User: The target is a CGCGG family rSAM-modified RiPP protein from Bacilli.

Target sequence: MGNWSANLETEEYAADRNLILNDSVEAILETNPGNFVNLAVSEAHGNPDAYLVPFLEERFGTSIRIQFIDQCGCGGYVYRVFRQSAAM

Starting minibinder: QSEAEVRLLVSRDLRELVREISKQRGERPGGYIRAPLPSIEPLSNDTFRISIRLIETDSNGRPVIHNVTEDVSAKNITEFIWRELLRRFQ

The two are predicted to dock like this:
């Protein structure tokens, strides 16, 4: 999949942080190397910098790059995850 | 019971809506699309007042909020949600 957005801020995600983690991994795996996915995540579990970013960095290492791009006053966070092309 | 089932249906449909819009358009480097938690109010007899916010970025990267509110019978919820996709993206 090319560049796209994943909506992870619907009600089932507010009730279950592990669903955010698992569906973020799935979204990244669906994204072609050299492309990005935007992860939209609610504030229901606090700032995703505390739980989501470390989890994804541990899971994917240098194969991804994560950029925070927006926080809207409606209580959400948007993270852009670049899936790196294989350099070697 | 009915309200809880409607919330799950709306949540699923909004996830698929955002996925399909962003896939068809392709996201530009400064852009995103999101649909935050909808408002759902039971009115009567399987009719619900559903308010959806669809948020995308303009050419300057600023959020633009599109608000849609409609009173919808439970059986028509998916058609209502996807009609907004067609209206937004032809």
């Amino acid at each position: 999949m090319g560049n796209w957005s994943a909506n992870l801020e619907t009600e089932e995600y507010a009730a279950d942080r592990n669903l955010i983690l698992n569906d973020s991994v799935e979204a990244i795996l669906e994204t072609n190397p050299g492309n990005f996915v935007n992860l939209a995540v609610s504030e229901a579990h606090g700032n995703p910098d505390a739980y989501l970013v470390p989890f994804l960095e541990e899971r994917f290492g240098t194969s991804i790059r994560i950029q925070f791009i927006d926080q809207c006053g409606c209580g959400g966070y948007v993270y852009r995850v670049f899936r790196q092309s294989a350099a070697m | 019971q009915s309200e809880a089932e409607v919330r799950l249906l709306v949540s699923r449909d909004l996830r698929e809506l955002v996925r399909e819009i962003s896939k068809q358009r392709g996201e530009r480097p400064g852009g995103y699309i999101r649909a935050p938690l909808p408002s759902i109010e039971p009115l009567s007899n399987d009719t619900f007042r559903i308010s959806i916010r669809l948020i995308e970025t303009d050419s300057n990267g600023r959020p633009v909020i599109h608000n849609v509110t409609e009173d919808v019978s439970a059986k028509n919820i998916t058609e209502f949600i996807w009609r907004e996709l067609l209206r937004r993206f032809q």

All structures and outcomes here come from comparing computed predictions, and none is measured.

The first trial makes the binder mutations R19K and P29S. R19, in helix 1, lies against target W4 and forms a salt bridge with E30, while the backbone of loop residue P29 hydrogen-bonds to target R80. What happens?

Advisor: The pair is predicted to strengthen binding and becomes the current lead. K19 keeps both contacts and adds target M1, and binder G30 takes over the bond to target R80. Either mutation could be responsible.

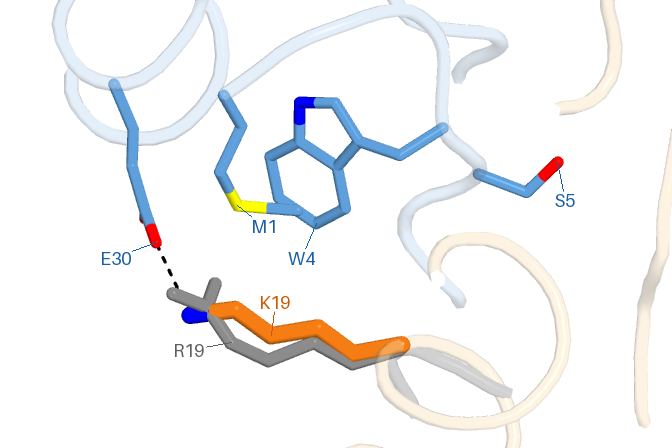
R19K near target M1, W4 and E30, with the old side chain gray, the new one orange and target residues blue. These views use one predicted model apiece and draw its polar contacts as dashes; some don't hold up in repeat predictions, and the text doesn't count them.

User: What about S22Y with Y32R? S22, in helix 1, touches target W4 and bonds to the S5 backbone. Y32, in strand 1, rests on target N38, I69 and V78 and bonds to D70.

Advisor: Together they are predicted to weaken binding sharply, and no reliable pose emerges. Tyrosine may crowd a tight site, or arginine may suit the partly nonpolar patch poorly.

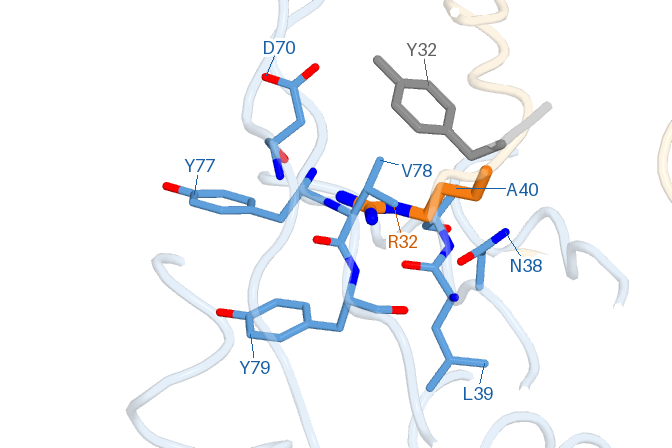
Y32R overlaid on the earlier pose, near target N38, D70 and V78.

User: And I21L with Y32I? Helix residue I21 has no lasting target contact, while Y32 covers that same patch.

Advisor: This combination is predicted to be beneficial, and both mutations join the current lead. L21 still makes no steady contact. I32 loses target D70 but keeps N38, I69 and V78, and binder R34 gains target A40 and Q71. A compact hydrophobic side chain may fit better here, though its effect is not isolated.

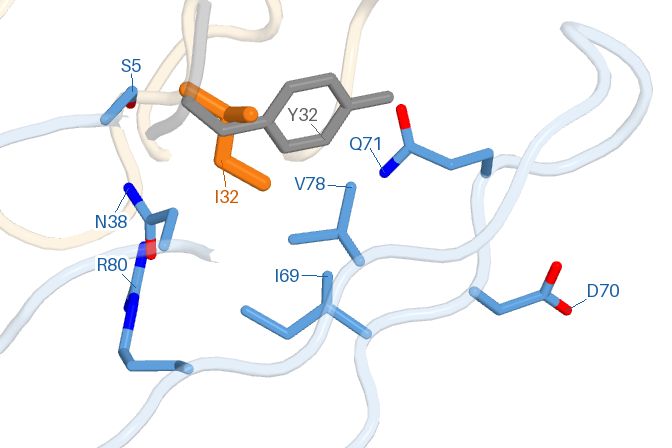
Y32I among target N38, I69, D70 and V78.

User: V18, in helix 1, sits against target S5 and N7. How does V18A fare?

Advisor: It is predicted to diminish binding greatly, leaving the binder's placement uncertain. Alanine lacks valine's branching methyl groups, which probably fill space against the target strand.

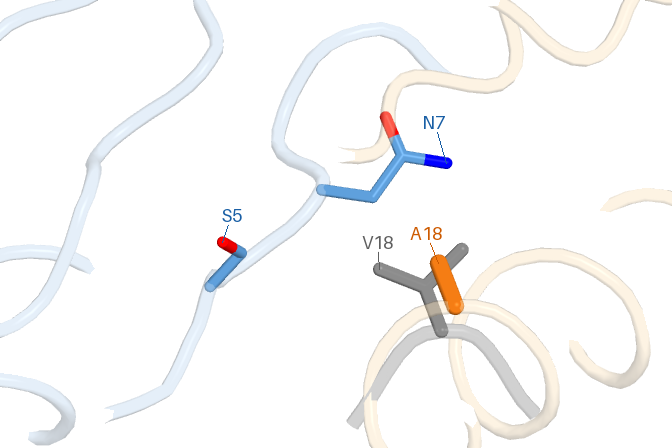
V18A beside target S5 and N7.

User: Next are R34H and T57E. R34, in strand 1, forms a salt bridge with target E9, touches A40 and V78, and bonds to Q71 and the G75 backbone. T57, in strand 3, grazes target Q71.

Advisor: The pair is predicted to be strongly deleterious. H34 hydrogen-bonds to target E9 and touches A40 and C72, while E57 makes no lasting contact. Shorter and mostly uncharged, histidine loses the salt bridge and the bonds to target Q71 and G75, a plausible cause, although T57E may contribute.

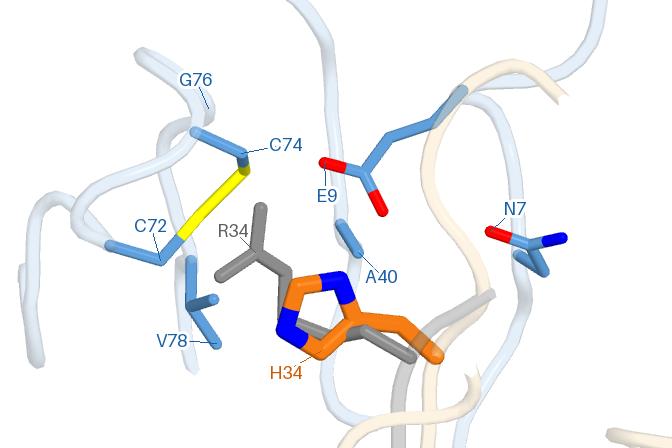
R34H near target E9, A40 and C72.

User: What if S22Y comes with T57L, replacing the serine against target W4 and S5 and the threonine near Q71?

Advisor: Binding is predicted to weaken severely, with no dependable pose. Both variants carrying Y22 fare alike, which suggests that the ring is too bulky, without proving it.

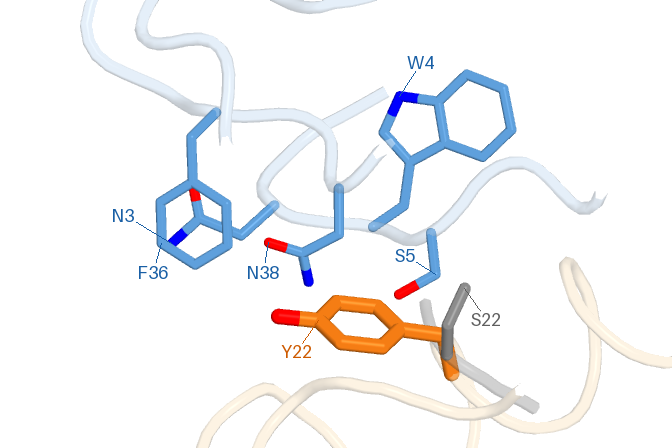
S22Y near target W4, S5 and F36.

User: How about V18R with S22I? Both original residues touch target S5, with V18 also meeting target N7 and S22 meeting target W4.

Advisor: These mutations are predicted to diminish binding steeply, and the complex is poorly defined. Both add bulk where the helix meets the target strand, and isoleucine cannot supply serine's hydroxyl bond. Either could explain the loss.

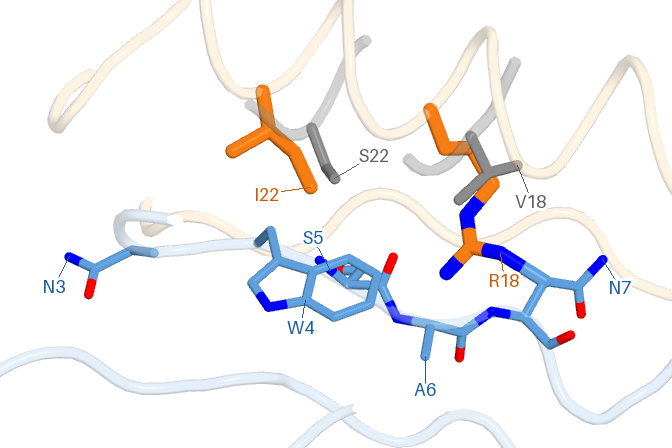
V18R and S22I along target W4, S5 and N7.

User: Binder loop residue P36 leans on target E9. What does P36K do?

Advisor: It is predicted to be deleterious. K36 still touches target E9 and adds a bond to the C74 backbone, but binder L37 loses target E11. Proline's rigidity may help position this loop.

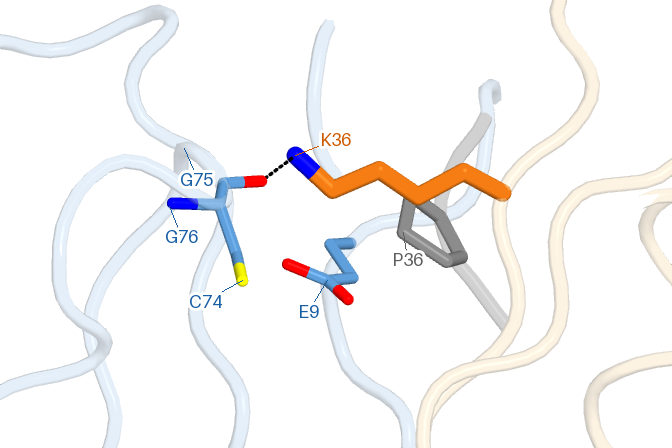
P36K beside target E9 and C74.

User: Consider R15Y with R34Q. R15, in helix 1, pairs with target E12 and lies against Y13, while R34 holds its network around target E9 and Q71.

Advisor: They are predicted to weaken binding drastically, and the binder finds no trustworthy placement. Each removes a positive charge facing a target glutamate, a likely cost, but their shares cannot be separated.

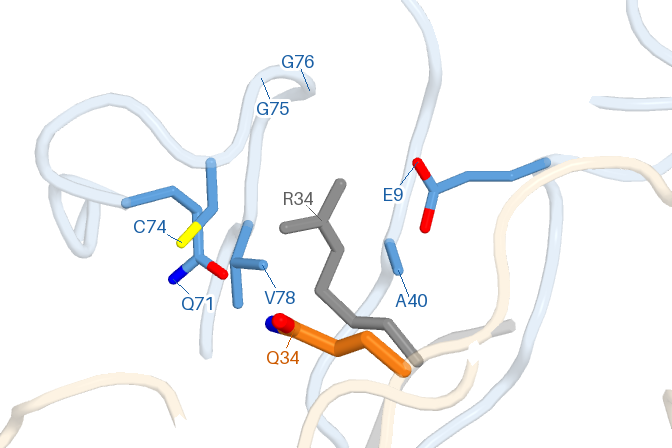
R34Q overlaid on the earlier pose, near target E9, Q71 and G75.

User: And G26T with I33N? Loop residue G26 brushes target N3, and I33, in strand 1, bonds through its backbone to target S5.

Advisor: The predicted effect is highly deleterious, with no reliable pose. Asparagine could make the same backbone bond, so the contacts do not explain this. Losing glycine's flexibility or isoleucine's hydrophobic bulk might disturb the binder's local shape.

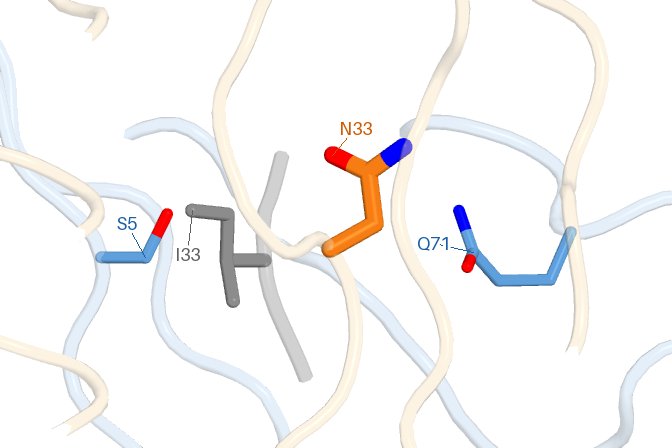
I33N overlaid on the earlier pose, with target S5 and Q71.

User: What of R7K with R34N? R7, in helix 1, forms a salt bridge with target E11, as R34 does with target E9.

Advisor: This trial is predicted to diminish binding greatly. K7 still touches target E11, and N34 bonds to target E9 and touches A40, but both salt bridges disappear. Arginine's reach and broad charged tip may matter at either site.

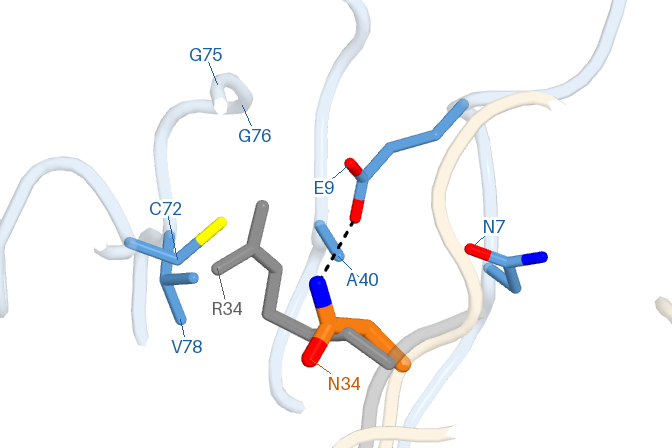
R34N near target E9, A40 and G75.

User: Suppose P36R replaces the proline resting on target E9.

Advisor: Binding is predicted to weaken. R36 gains salt bridges with target E9 and E43, yet binder R34 no longer packs against target Q71. As with lysine, new polar contacts seem not to repay the loss of proline's constraint.

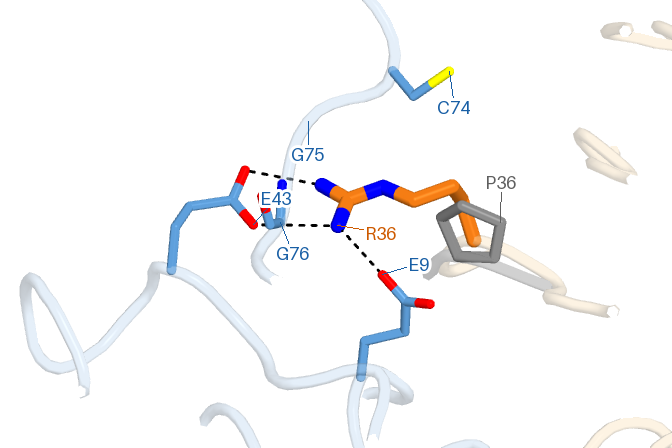
P36R near target E9, E43 and G75.

User: Binder K19 touches target M1 and W4 and pairs with E30. What follows from K19L?

Advisor: It is predicted to be severely deleterious, leaving the pose uncertain. Arginine and lysine both form the salt bridge with target E30 and leucine cannot, so a long, positive side chain appears important.

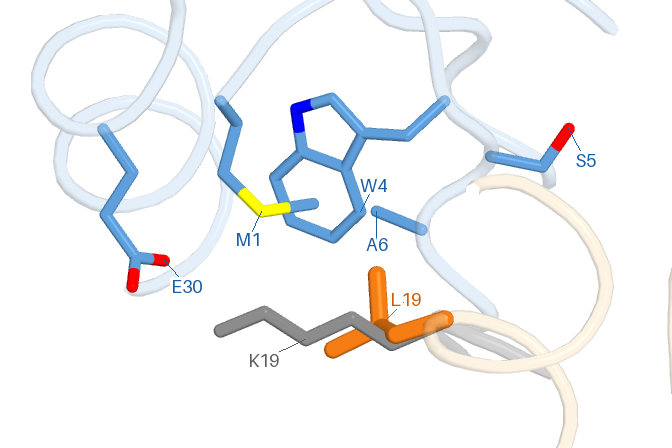
K19L overlaid on the earlier pose, near target M1, W4 and E30.

User: How does V18A do alongside P63M? V18 meets target S5 and N7, and P63, in strand 4, touches target C74.

Advisor: The pair is predicted to weaken binding sharply, without a credible pose. V18A alone already does that, so this says little about P63M.

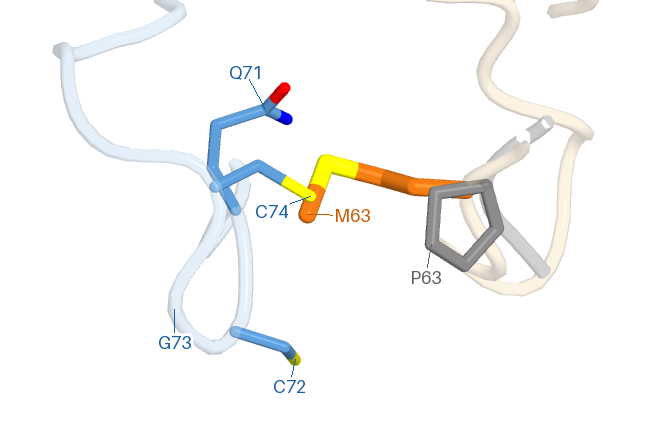
P63M overlaid on the earlier pose, near target C72 and C74.

User: Binder loop residue G30 makes only glancing contact with target R80. What about G30M?

Advisor: It is predicted to boost binding and enters the current lead. M30 lies against target F36, and its backbone bonds to target R80. Binder E27 gains backbone bonds to target N3 and N35, and binder S29 to target N3, though S22 loses some packing with target S5. Methionine's flexible, nonpolar side chain probably settles on the aromatic ring and steadies the loop.

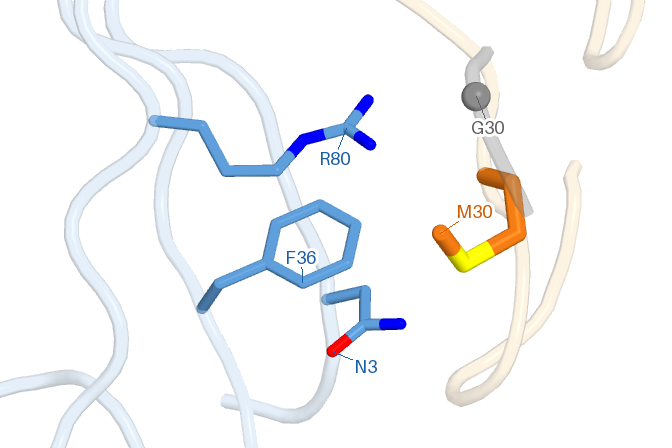
G30M with target N3, F36 and R80.

User: What happens with R34L and R53K? R34 engages target E9, Q71 and G75, while R53, in strand 3, skims target C74.

Advisor: They are predicted to be strongly deleterious, and no clear pose results. Leucine can make none of arginine's side-chain polar bonds, making R34L the likelier cause, though it is not tested alone.

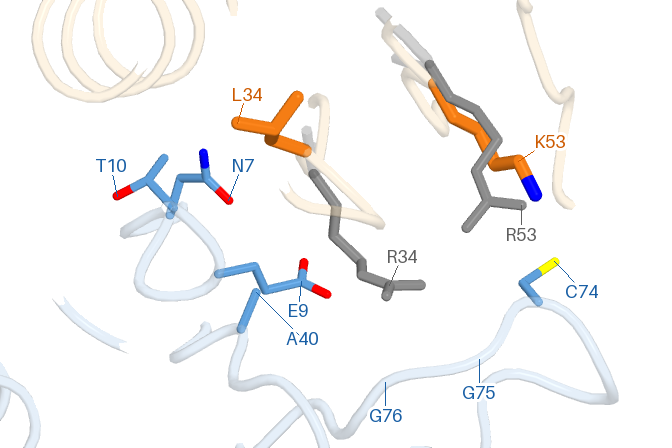
R34L and R53K overlaid on the earlier pose, near target E9, A40 and C74.

User: And G31K with I32M? The backbone of loop residue G31 bonds to target N38, and I32 covers target N38, I69 and V78.

Advisor: Binding is predicted to diminish greatly. The binder shifts, with K31 forming a salt bridge to target E26 and M32 holding no steady contact. Binder R7 and E27 also lose contacts. The original fit may need a tiny residue at 31, a branched one at 32, or both.

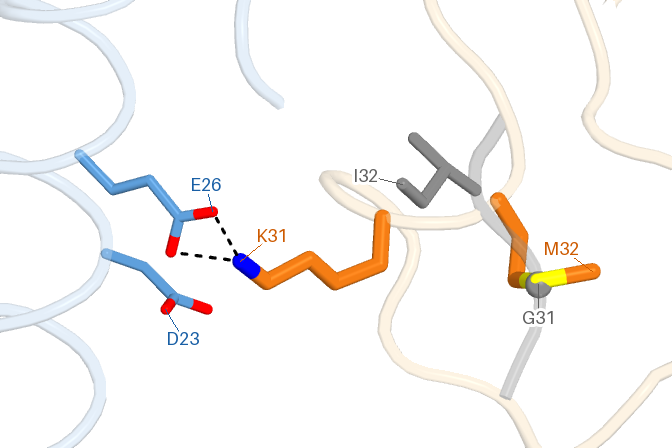
I32M and G31K near target D23 and E26, with the old binder overlaid on the new pose.

User: Which design is best overall, and what does this target want?

Advisor: The current lead, carrying R19K, I21L, P29S, G30M and Y32I, is predicted to bind far more strongly than the start, with a confidently modelled interface.

Final sequence: QSEAEVRLLVSRDLRELVKELSKQRGERSMGIIRAPLPSIEPLSNDTFRISIRLIETDSNGRPVIHNVTEDVSAKNITEFIWRELLRRFQ

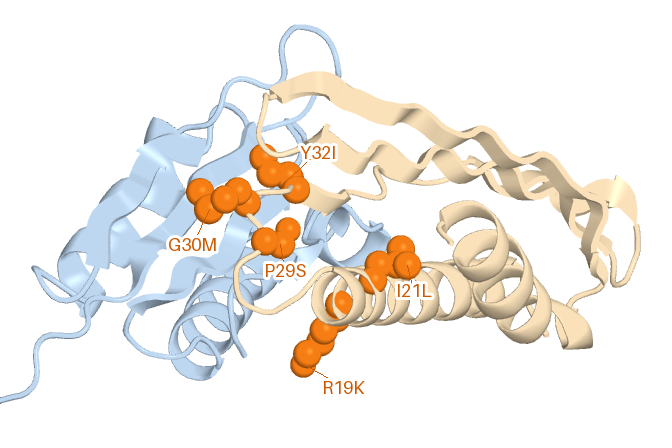
The final complex, with the target pale blue, the binder pale orange and side chains that differ from the start as orange spheres.

The predictions favor long, positive side chains facing the target's glutamates: binder R7, R15, K19 and R34 opposite target E11, E12, E30 and E9, respectively. The evidence is most direct at 19. Every replacement of R34 fares much worse, but each comes with another mutation.

They also favor well-fitted hydrophobic residues, with binder V18 against target S5 and N7, M30 on target F36, and I32 over target I69 and V78. Backbone hydrogen bonds from binder positions 27 to 37 support this packing, and small S22 and G31 and rigid P36 appear worth keeping.

The predictions argue against trimming binder V18, removing the charge at 19 or putting lysine or arginine at 36, even when that adds contacts. Less certainly, since those mutations come in pairs, they disfavor bulk at 22 or 31 and shorter side chains at 34.